Biochemist: The target is a filamentous hemagglutinin outer membrane protein from Cyanobacteriota, possibly just one domain: MFSQSRFYQWWQLRLASLLALIAAIAAANESALAQIVPDKTLETNSVVIPSPNFDLIDGGTRRGANLFHSFEQFNVKEGGRASFSNPSGIKNIISRVTGGNRSEIFGTLGVLGTANLFLINPNGIIFGPNAQLTIGGSFLATTANAIGFGEQGLFSASVPNSPALLTVNPSALLFNQIARPITNQSTRATRGLQLSGNQKSLLLVGGGATRKSEIGV

The starting design is an 89-residue minibinder: MLKKYKLSKDYNLPKSNIPELIGIFEYDGYTFNVKYVNGVFILEIDADQRVILRVDDGELYPLPTKLKKKIDEKEFLKDFDKYLEEVEK

Structure prediction before any mutation:
């Protein structure tokens, strides 16, 4: 039979263990729900300026009319917005995800300007049912490992470095593994995932037959 | 903690995903180019000096931005509201 002192100690240890487990689960859940986290692989790193339900993405590395961004994680929560700043003279915003998780675009992804947006994540990309785009240029999402810039080289998510050159328009996608899928679940409004501009392209380029993607017009 | 400013009227703002130049806003020696896109005013002097104002439900929400000289946000937003009223005419 436990003495009162030993019984009380036993309950305190169980409670402390439970509280530690709850705290660990909460911390893990908070980390798993982290939305947009820059990495440190660029000469000038990406910067995220958070506010309630609106993340402004600034910074990055400029090469001519190209603005490069690099993230450990890139997600947009349901009901949230993430928008890239579009500095004057930037025609292409090229973002890579270098971490190990897919991108979950459940809210609104945008550009505060007319630049084209490229999103690279070799680990997969999913657009949720309520995903929307507010992009004045064209949009490409891909699970390619890299985007090619002709003879100037590659912007790679799999072998991340800071671009030294890469001033020309992107012109190729490089897959050096079986591409992970891009899944489009968006049924937003009457047209699903769509761009609002005339003569703008929406391209979802990823791996094999997982689900039909709906691309609105 | 979030400072917000209720606009004096329901302005007819552009609905395009392409930034629309509203005009020029002068404040405290600054000269801003004013653009609007998708619920955001972009008041820009250069790449490093900008005021970004989110518009939601008739209210302005300034984002943390840097200017070389500090400004009174409340008076700035009040003057910007007057500017919007003048530009709409």
């Amino acid at each position: 039979m436990f003495s009162q002192s030993r019984f009380y100690q036993w309950w305190q240890l169980r409670l402390a263990s439970l509280l530690a487990l709850i705290a660990a689960i909460a911390a893990a859940n908070e980390s798993a729900l982290a939305q947009i986290v820059p990495d440190k692989t660029l000469e000038t790193n990406s910067v995220v300026i958070p506010s309630p339900n609106f993340d402004l993405i600034d910074g990055g590395t400029r090469r001519g009319a190209n603005l490069f961004h690099s993230f450990e994680q890139f997600n947009v929560k349901e009901g949230g917005r993430a928008s890239f700043s579009n500095p004057s003279g930037i025609k292409n915003i090229i973002s890579r995800v270098t971490g190990g998780n897919r991108s979950e675009i459940f809210g609104t992804l945008g550009v505060l300007g007319t630049a084209n947006l490229f999103l690279i994540n070799p680990n997969g990309i999913i657009f949720g049912p309520n995903a929307q785009l507010t992009i004045g240029g064209s949009f490409l999402a891909t699970t390619a490992n890299a985007i090619g810039f002709g003879e100037q080289g590659l912007f790679s998510a799999s072998v991340p470095n800071s671009p030294a050159l890469l001033t020309v328009n992107p012109s190729a996608l490089l897959f050096n593994q079986i591409a992970r899928p891009i899944t489009n679940q968006s049924t937003r409004a009457t047209r699903g995932l769509q761009l609002s501009g005339n003569q703008k392209s929406l391209l979802l380029v990823g791996g094999g037959a997982t689900r039909k993607s709906e691309i609105g017009v | 903690m979030l400072k917000k400013y209720k606009l004096s009227k329901d302005y007819n703002l552009p609905k395009s995903n392409i930034p629309e130049l509203i005009g020029i806003f002068e404040y405290d020696g600054y000269t801003f180019n004013v653009k609007y896109v998708n619920g955001v005013f972009i008041l820009e002097i250069d790449a490093d000096q900008r005021v970004i104002l989110r518009v939601d439900d008739g209210e302005l929400y300034p984002l943390p931005t840097k200017l070389k000289k500090k400004i009174d946000e409340k008076e700035f937003l009040k003057d910007f509201d007057k500017y919007l009223e003048e530009v709409e005419k």

How does it sit?

Structural biologist: All structures and binding outcomes here are computed, not measured. Binder Val37 and Val40 rest against target Leu112, binder Val40 and Arg54 against target Phe54, and binder Leu63 against target Leu56. Binder Asn17, Asn38 and Arg50 make polar contacts with target Ser196, Arg81 and Asp58, respectively.

Biochemist: Each step mutates the running best. What does p.Val37Asn do?

Structural biologist: It is predicted to weaken binding. Valine in the binder's second strand lies against target Leu112, and asparagine leaves no reliable placement. An amide probably makes a poor partner for that hydrocarbon side chain.

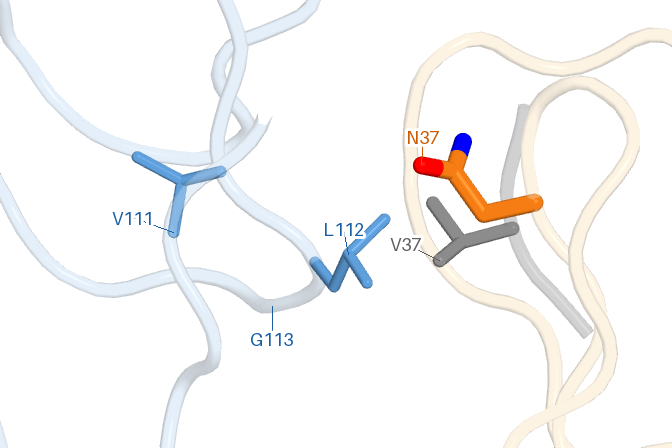
The p.Val37Asn site with target Val111, Leu112 and Gly113; close-ups show old side chains in gray, new ones in orange and target residues in blue. Each close-up shows one of several predicted models, with close polar atoms joined by dashes; a bond that most other predictions lack is treated as absent in the text.

Biochemist: What about p.Leu2Arg?

Structural biologist: This is predicted to bind better and becomes the running best. The loop leucine touches target Pro52, whereas arginine has no lasting partner. Binder Arg50 gains a hydrogen bond to target Ser85, so the benefit may be indirect.

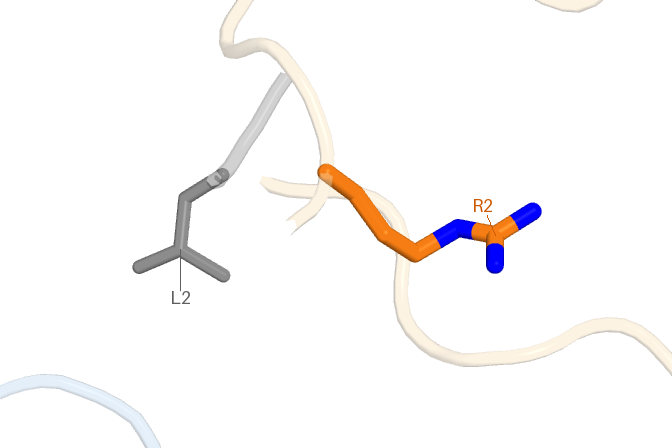
The p.Leu2Arg site, with the old binder laid onto the new pose and no target residue near enough to draw.

Biochemist: And p.Arg50Tyr/p.Leu63Ala?

Structural biologist: The pair is predicted to diminish binding, and the pose becomes uncertain. In the binder's fourth strand, tyrosine lacks arginine's charge for the salt bridge to target Asp58. Alanine offers less surface than the loop leucine to target Ile49 and Leu56. Either could matter.

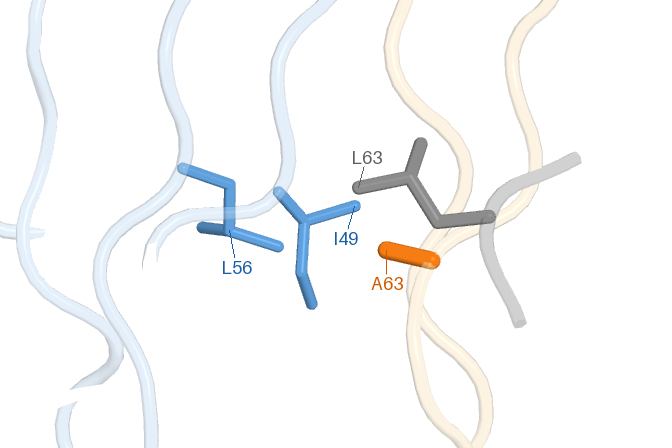
The p.Leu63Ala site with target Ile49 and Leu56.

Biochemist: How does p.Asn38Leu/p.Arg50Val fare?

Structural biologist: It is predicted to bind far worse, with no dependable pose. Loop residue Asn38 touches target Thr134 and makes a backbone hydrogen bond with target Arg81, while binder Arg50 engages target Asp58 and Ser85. Nonpolar replacements may suit these polar patches badly, though their effects cannot be separated.

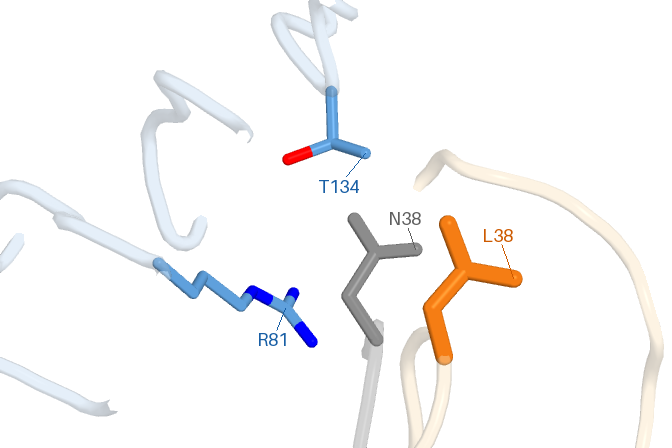
The p.Asn38Leu site with target Arg81 and Thr134.

Biochemist: What happens with p.Arg50Asn/p.Leu63Arg?

Structural biologist: Predicted binding weakens sharply, and the placement is again doubtful. Asparagine cannot keep the salt bridge to target Asp58, and arginine brings a charge where leucine meets the target's greasy Ile49 and Leu56. Both are plausible causes.

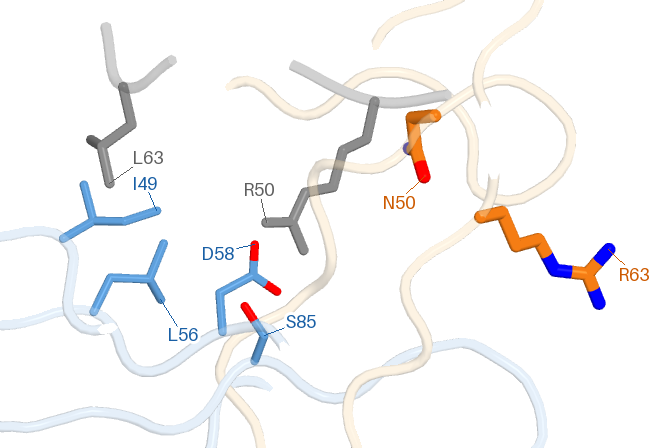
The p.Arg50Asn/p.Leu63Arg variant laid onto the earlier pose, with target Ile49, Leu56, Asp58 and Ser85.

Biochemist: And p.Lys35Ser?

Structural biologist: It is predicted to diminish binding greatly, leaving no trustworthy pose. This lysine in the second strand has no persistent target partner, so the contacts do not explain the loss.

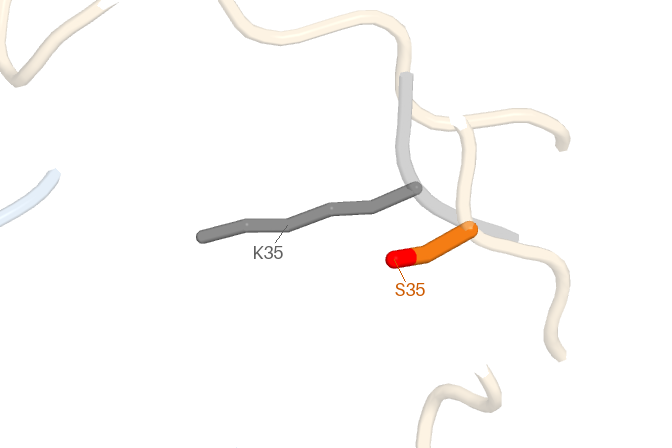
The p.Lys35Ser site, with no target residue near enough to draw.

Biochemist: What comes of p.Val37Phe/p.Ile52Tyr?

Structural biologist: The variant is predicted to bind worse. Phe37 still meets target Leu112, and Tyr52 in the fourth strand presses against target Leu56 and Leu112, where isoleucine only grazes Leu56. But the binder shifts, its Arg50 loses the bridge to target Asp58, and its Asn17 leaves target Thr134. The added bulk may displace it.

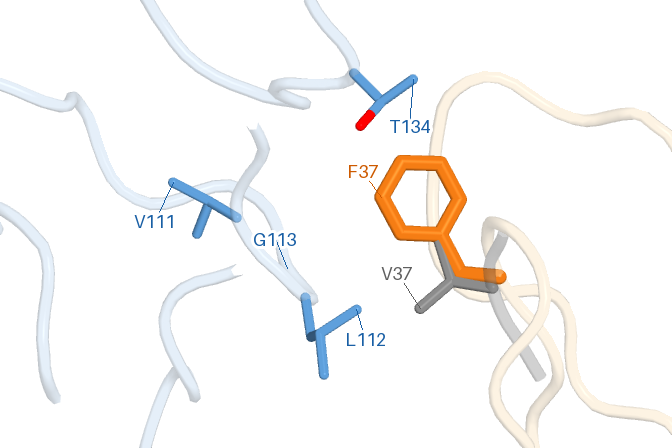
The p.Val37Phe site with target Val111, Leu112, Gly113 and Thr134.

Biochemist: How about p.Asn17Asp/p.Asp28Lys/p.Asn38Gln?

Structural biologist: Together these loop mutations are predicted to weaken binding. Asp17 keeps the hydrogen bond to target Ser196 but loses touch with target Thr134. Gln38 repeats asparagine's contacts, and position 28 has no regular partner with either charge. The pose shifts and binder Arg54 gains target Ile49, so no single cause stands out.

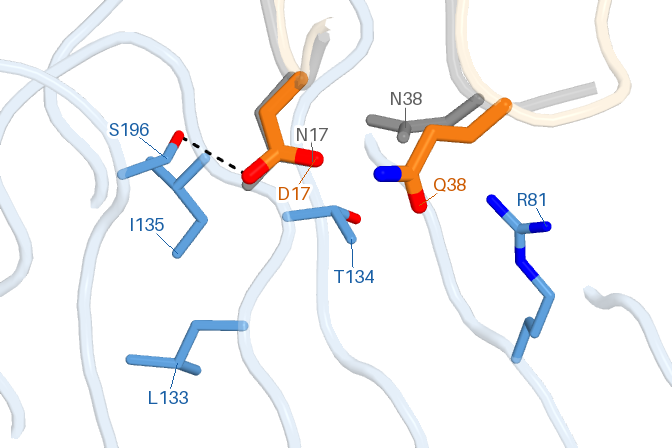
The p.Asn17Asp/p.Asn38Gln sites with target Arg81, Leu133, Thr134, Ile135 and Ser196.

Biochemist: And p.Asn38Tyr/p.Leu63Val/p.Lys66Arg?

Structural biologist: This set is predicted to bind worse. Tyr38 retains asparagine's contacts and also leans on target Arg81, Val63 still meets target Ile49 and Leu56, and loop residue Arg66 preserves lysine's salt bridge to target Asp58. The binder moves, but these contacts offer no clear explanation.

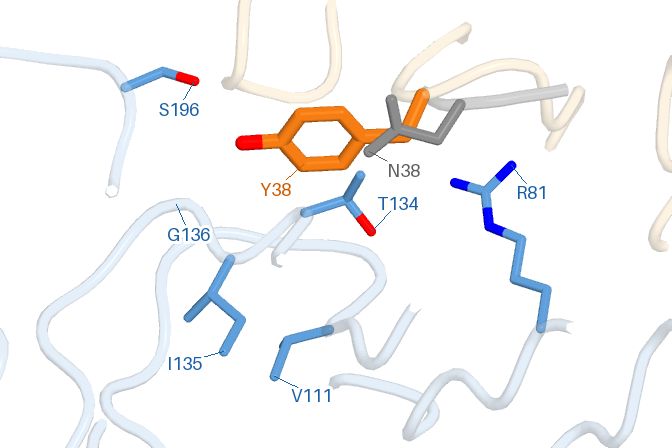
The p.Asn38Tyr site with target Arg81, Val111, Thr134, Ile135, Gly136 and Ser196.

Biochemist: What does p.Asn17Asp/p.Arg54Lys/p.Val55Leu do?

Structural biologist: It is predicted to strengthen binding, and all three mutations enter the running best. Asp17 keeps asparagine's contacts. In the fourth strand, Arg54 touches target Phe54 and hydrogen-bonds to the target's Pro52 backbone. Lys54 instead bonds to target Ser51 and the backbone of Ile49, Pro50 and Phe54, while lying along target Phe54 and Leu56. Its compact charged tip probably fits among those oxygens. Leu55 newly brushes target Phe54.

The pose shifts, bringing binder Asp56 to target Ser51 and taking binder Arg50 from target Asp58 and Ser85. This step isolates none of the mutations.

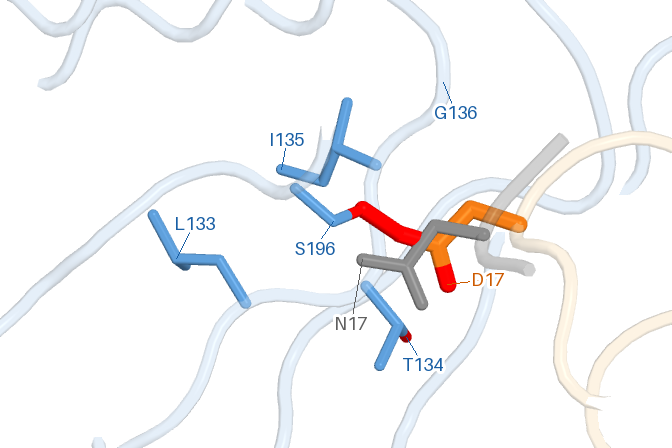
The p.Asn17Asp site with target Leu133, Thr134, Ile135, Gly136 and Ser196.

Biochemist: What about p.Arg2Ile/p.Asn38Gln?

Structural biologist: The pair is predicted to boost binding greatly and is carried forward. Neither residue at position 2 holds the target. Asn38 has only its backbone bond with target Arg81, whereas Gln38 hydrogen-bonds to target Arg81, Ser83, Thr134 and the backbone of Val111 and Thr134, and nestles against Leu112. Binder Ile18 also gains target Gly113. Glutamine's extra reach may help, but it is not isolated here, and it makes no such network in the earlier variant containing it, so the pose probably matters.

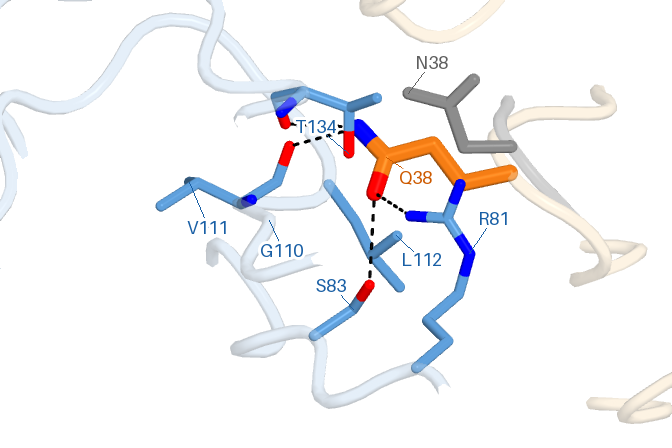
The p.Asn38Gln site with target Arg81, Ser83, Gly110, Val111, Leu112 and Thr134.

Biochemist: And p.Gly39Trp?

Structural biologist: A much worse binder is predicted, with no convincing pose. The loop glycine just skims target Phe54. Tryptophan may not fit there, or the loop may need glycine's flexibility.

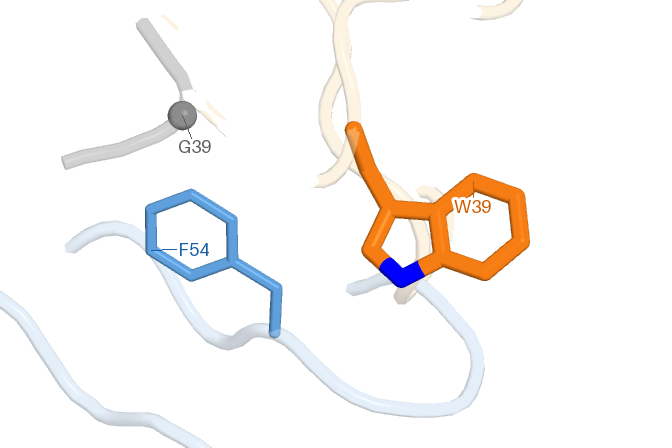
The p.Gly39Trp variant laid onto the earlier pose, with target Phe54.

Biochemist: How does p.Lys54Leu fare?

Structural biologist: It is predicted to weaken binding severely. Leucine still touches target Phe54, but loses target Leu56 and all of lysine's hydrogen bonds. The binder shifts, and its Gln38 loses a bond to target Arg81, although its Arg50 regains target Asp58. This single mutation suggests that lysine's charged tip anchors the pose.

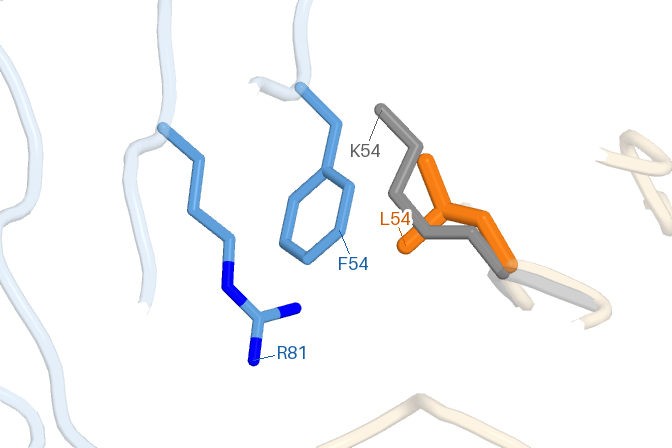
The p.Lys54Leu site, with the old binder laid onto the new pose, and target Phe54 and Arg81.

Biochemist: What happens with p.Glu26Lys/p.Lys35Ser/p.Pro64Ser?

Structural biologist: These are predicted to diminish binding substantially. Strand positions 26 and 35 have no stable target contact before or after. Loop residue Ser64 adds a hydrogen bond to target Asp58 that proline lacks, but the pose moves and binder Lys54 loses the backbone of target Ile49 and Pro50. Given its earlier result alone, p.Lys35Ser may contribute.

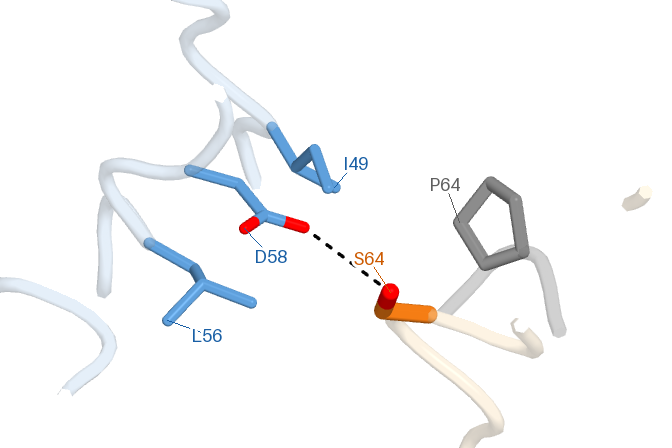
The p.Pro64Ser site, with the old binder laid onto the new pose, and target Ile49, Leu56 and Asp58.

Biochemist: And p.Pro19Leu/p.Gln38Lys?

Structural biologist: The design is predicted to bind far worse, and its placement is unreliable. Binder Pro19 rests on target Leu112 and may stiffen its own loop. Lysine cannot accept hydrogen bonds as Gln38's amide can, and brings positive charge near target Arg81. Either mutation could be responsible.

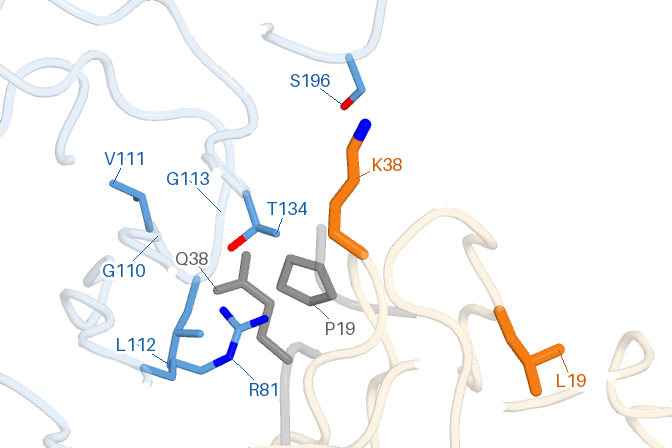
The p.Pro19Leu/p.Gln38Lys variant laid onto the earlier pose, with target Arg81, Gly110, Val111, Leu112, Gly113, Thr134 and Ser196.

Biochemist: What about p.Asp57Glu?

Structural biologist: Binding is predicted to weaken. Both acids only graze target Asn53 from this loop position, but neighboring binder Asp56 loses its hydrogen bond to that residue. The longer side chain may disturb the local geometry.

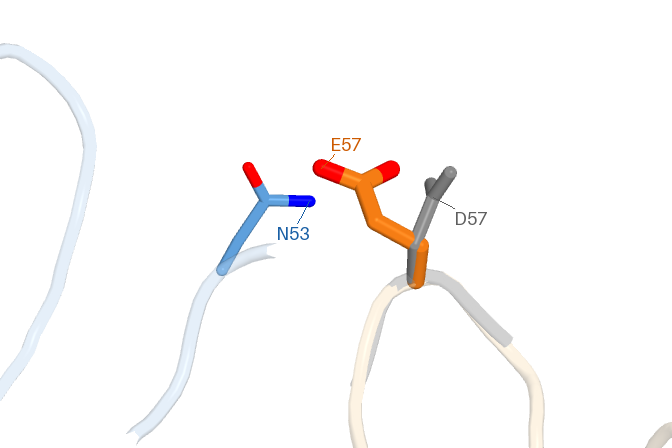
The p.Asp57Glu site with target Asn53.

Biochemist: And p.Val37Ala/p.Leu55Gly?

Structural biologist: This pair is predicted to bind much worse, with no settled pose. Alanine offers target Leu112 less surface than valine does. Leu55 hardly meets target Phe54, but glycine could loosen the strand carrying binder Lys54 and Asp56. The two effects are not separated.

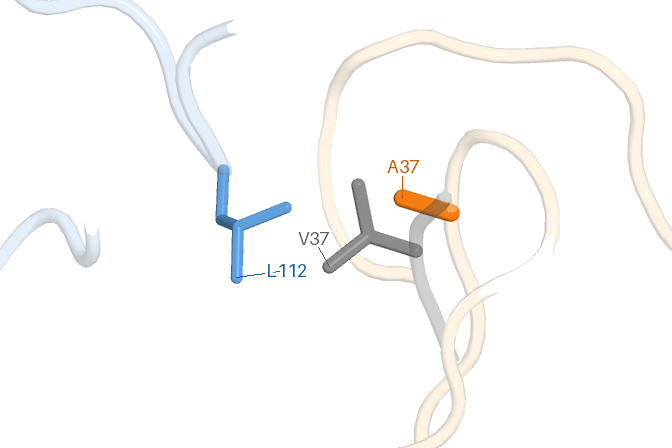
The p.Val37Ala variant laid onto the earlier pose, with target Leu112.

Biochemist: Which design comes out best overall?

Structural biologist: The one carrying p.Leu2Ile/p.Asn17Asp/p.Asn38Gln/p.Arg54Lys/p.Val55Leu. It is predicted to bind far better than the start, with a confidently modeled interface. Its sequence is: MIKKYKLSKDYNLPKSDIPELIGIFEYDGYTFNVKYVQGVFILEIDADQRVILKLDDGELYPLPTKLKKKIDEKEFLKDFDKYLEEVEK

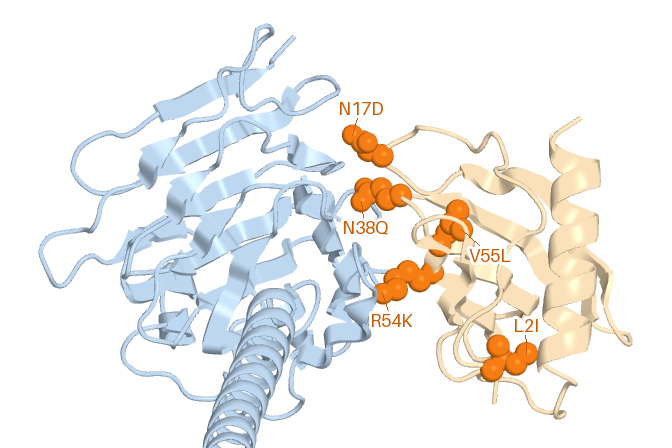
The final complex, with the target pale blue, the binder pale orange and side chains that differ from the start as orange spheres.

Biochemist: So what does this target want from a binder?

Structural biologist: The predictions favor polar anchors around a nonpolar center. On one side, binder Lys54 bonds to target Ser51 and the nearby backbone, supported by binder Asp56 at target Ser51 and Asn53. On the other, binder Gln38 offers an amide to target Arg81, Ser83 and Thr134, with binder Asp17 reaching target Ser196. Between them, binder Pro19, Val37 and Val40 cover target Leu112, with Val40 also meeting target Phe54, while binder Leu63 covers target Ile49 and Leu56.

Single mutations argue against asparagine at binder position 37, tryptophan at 39, leucine at 54, glutamate at 57 and, for unclear reasons, serine at 35. Combined mutations more tentatively discourage resizing Val37 or Leu63, or putting leucine, tyrosine or lysine at 38. The predictions favor keeping the Lys54 and Gln38 networks intact over gaining a bond to target Asp58.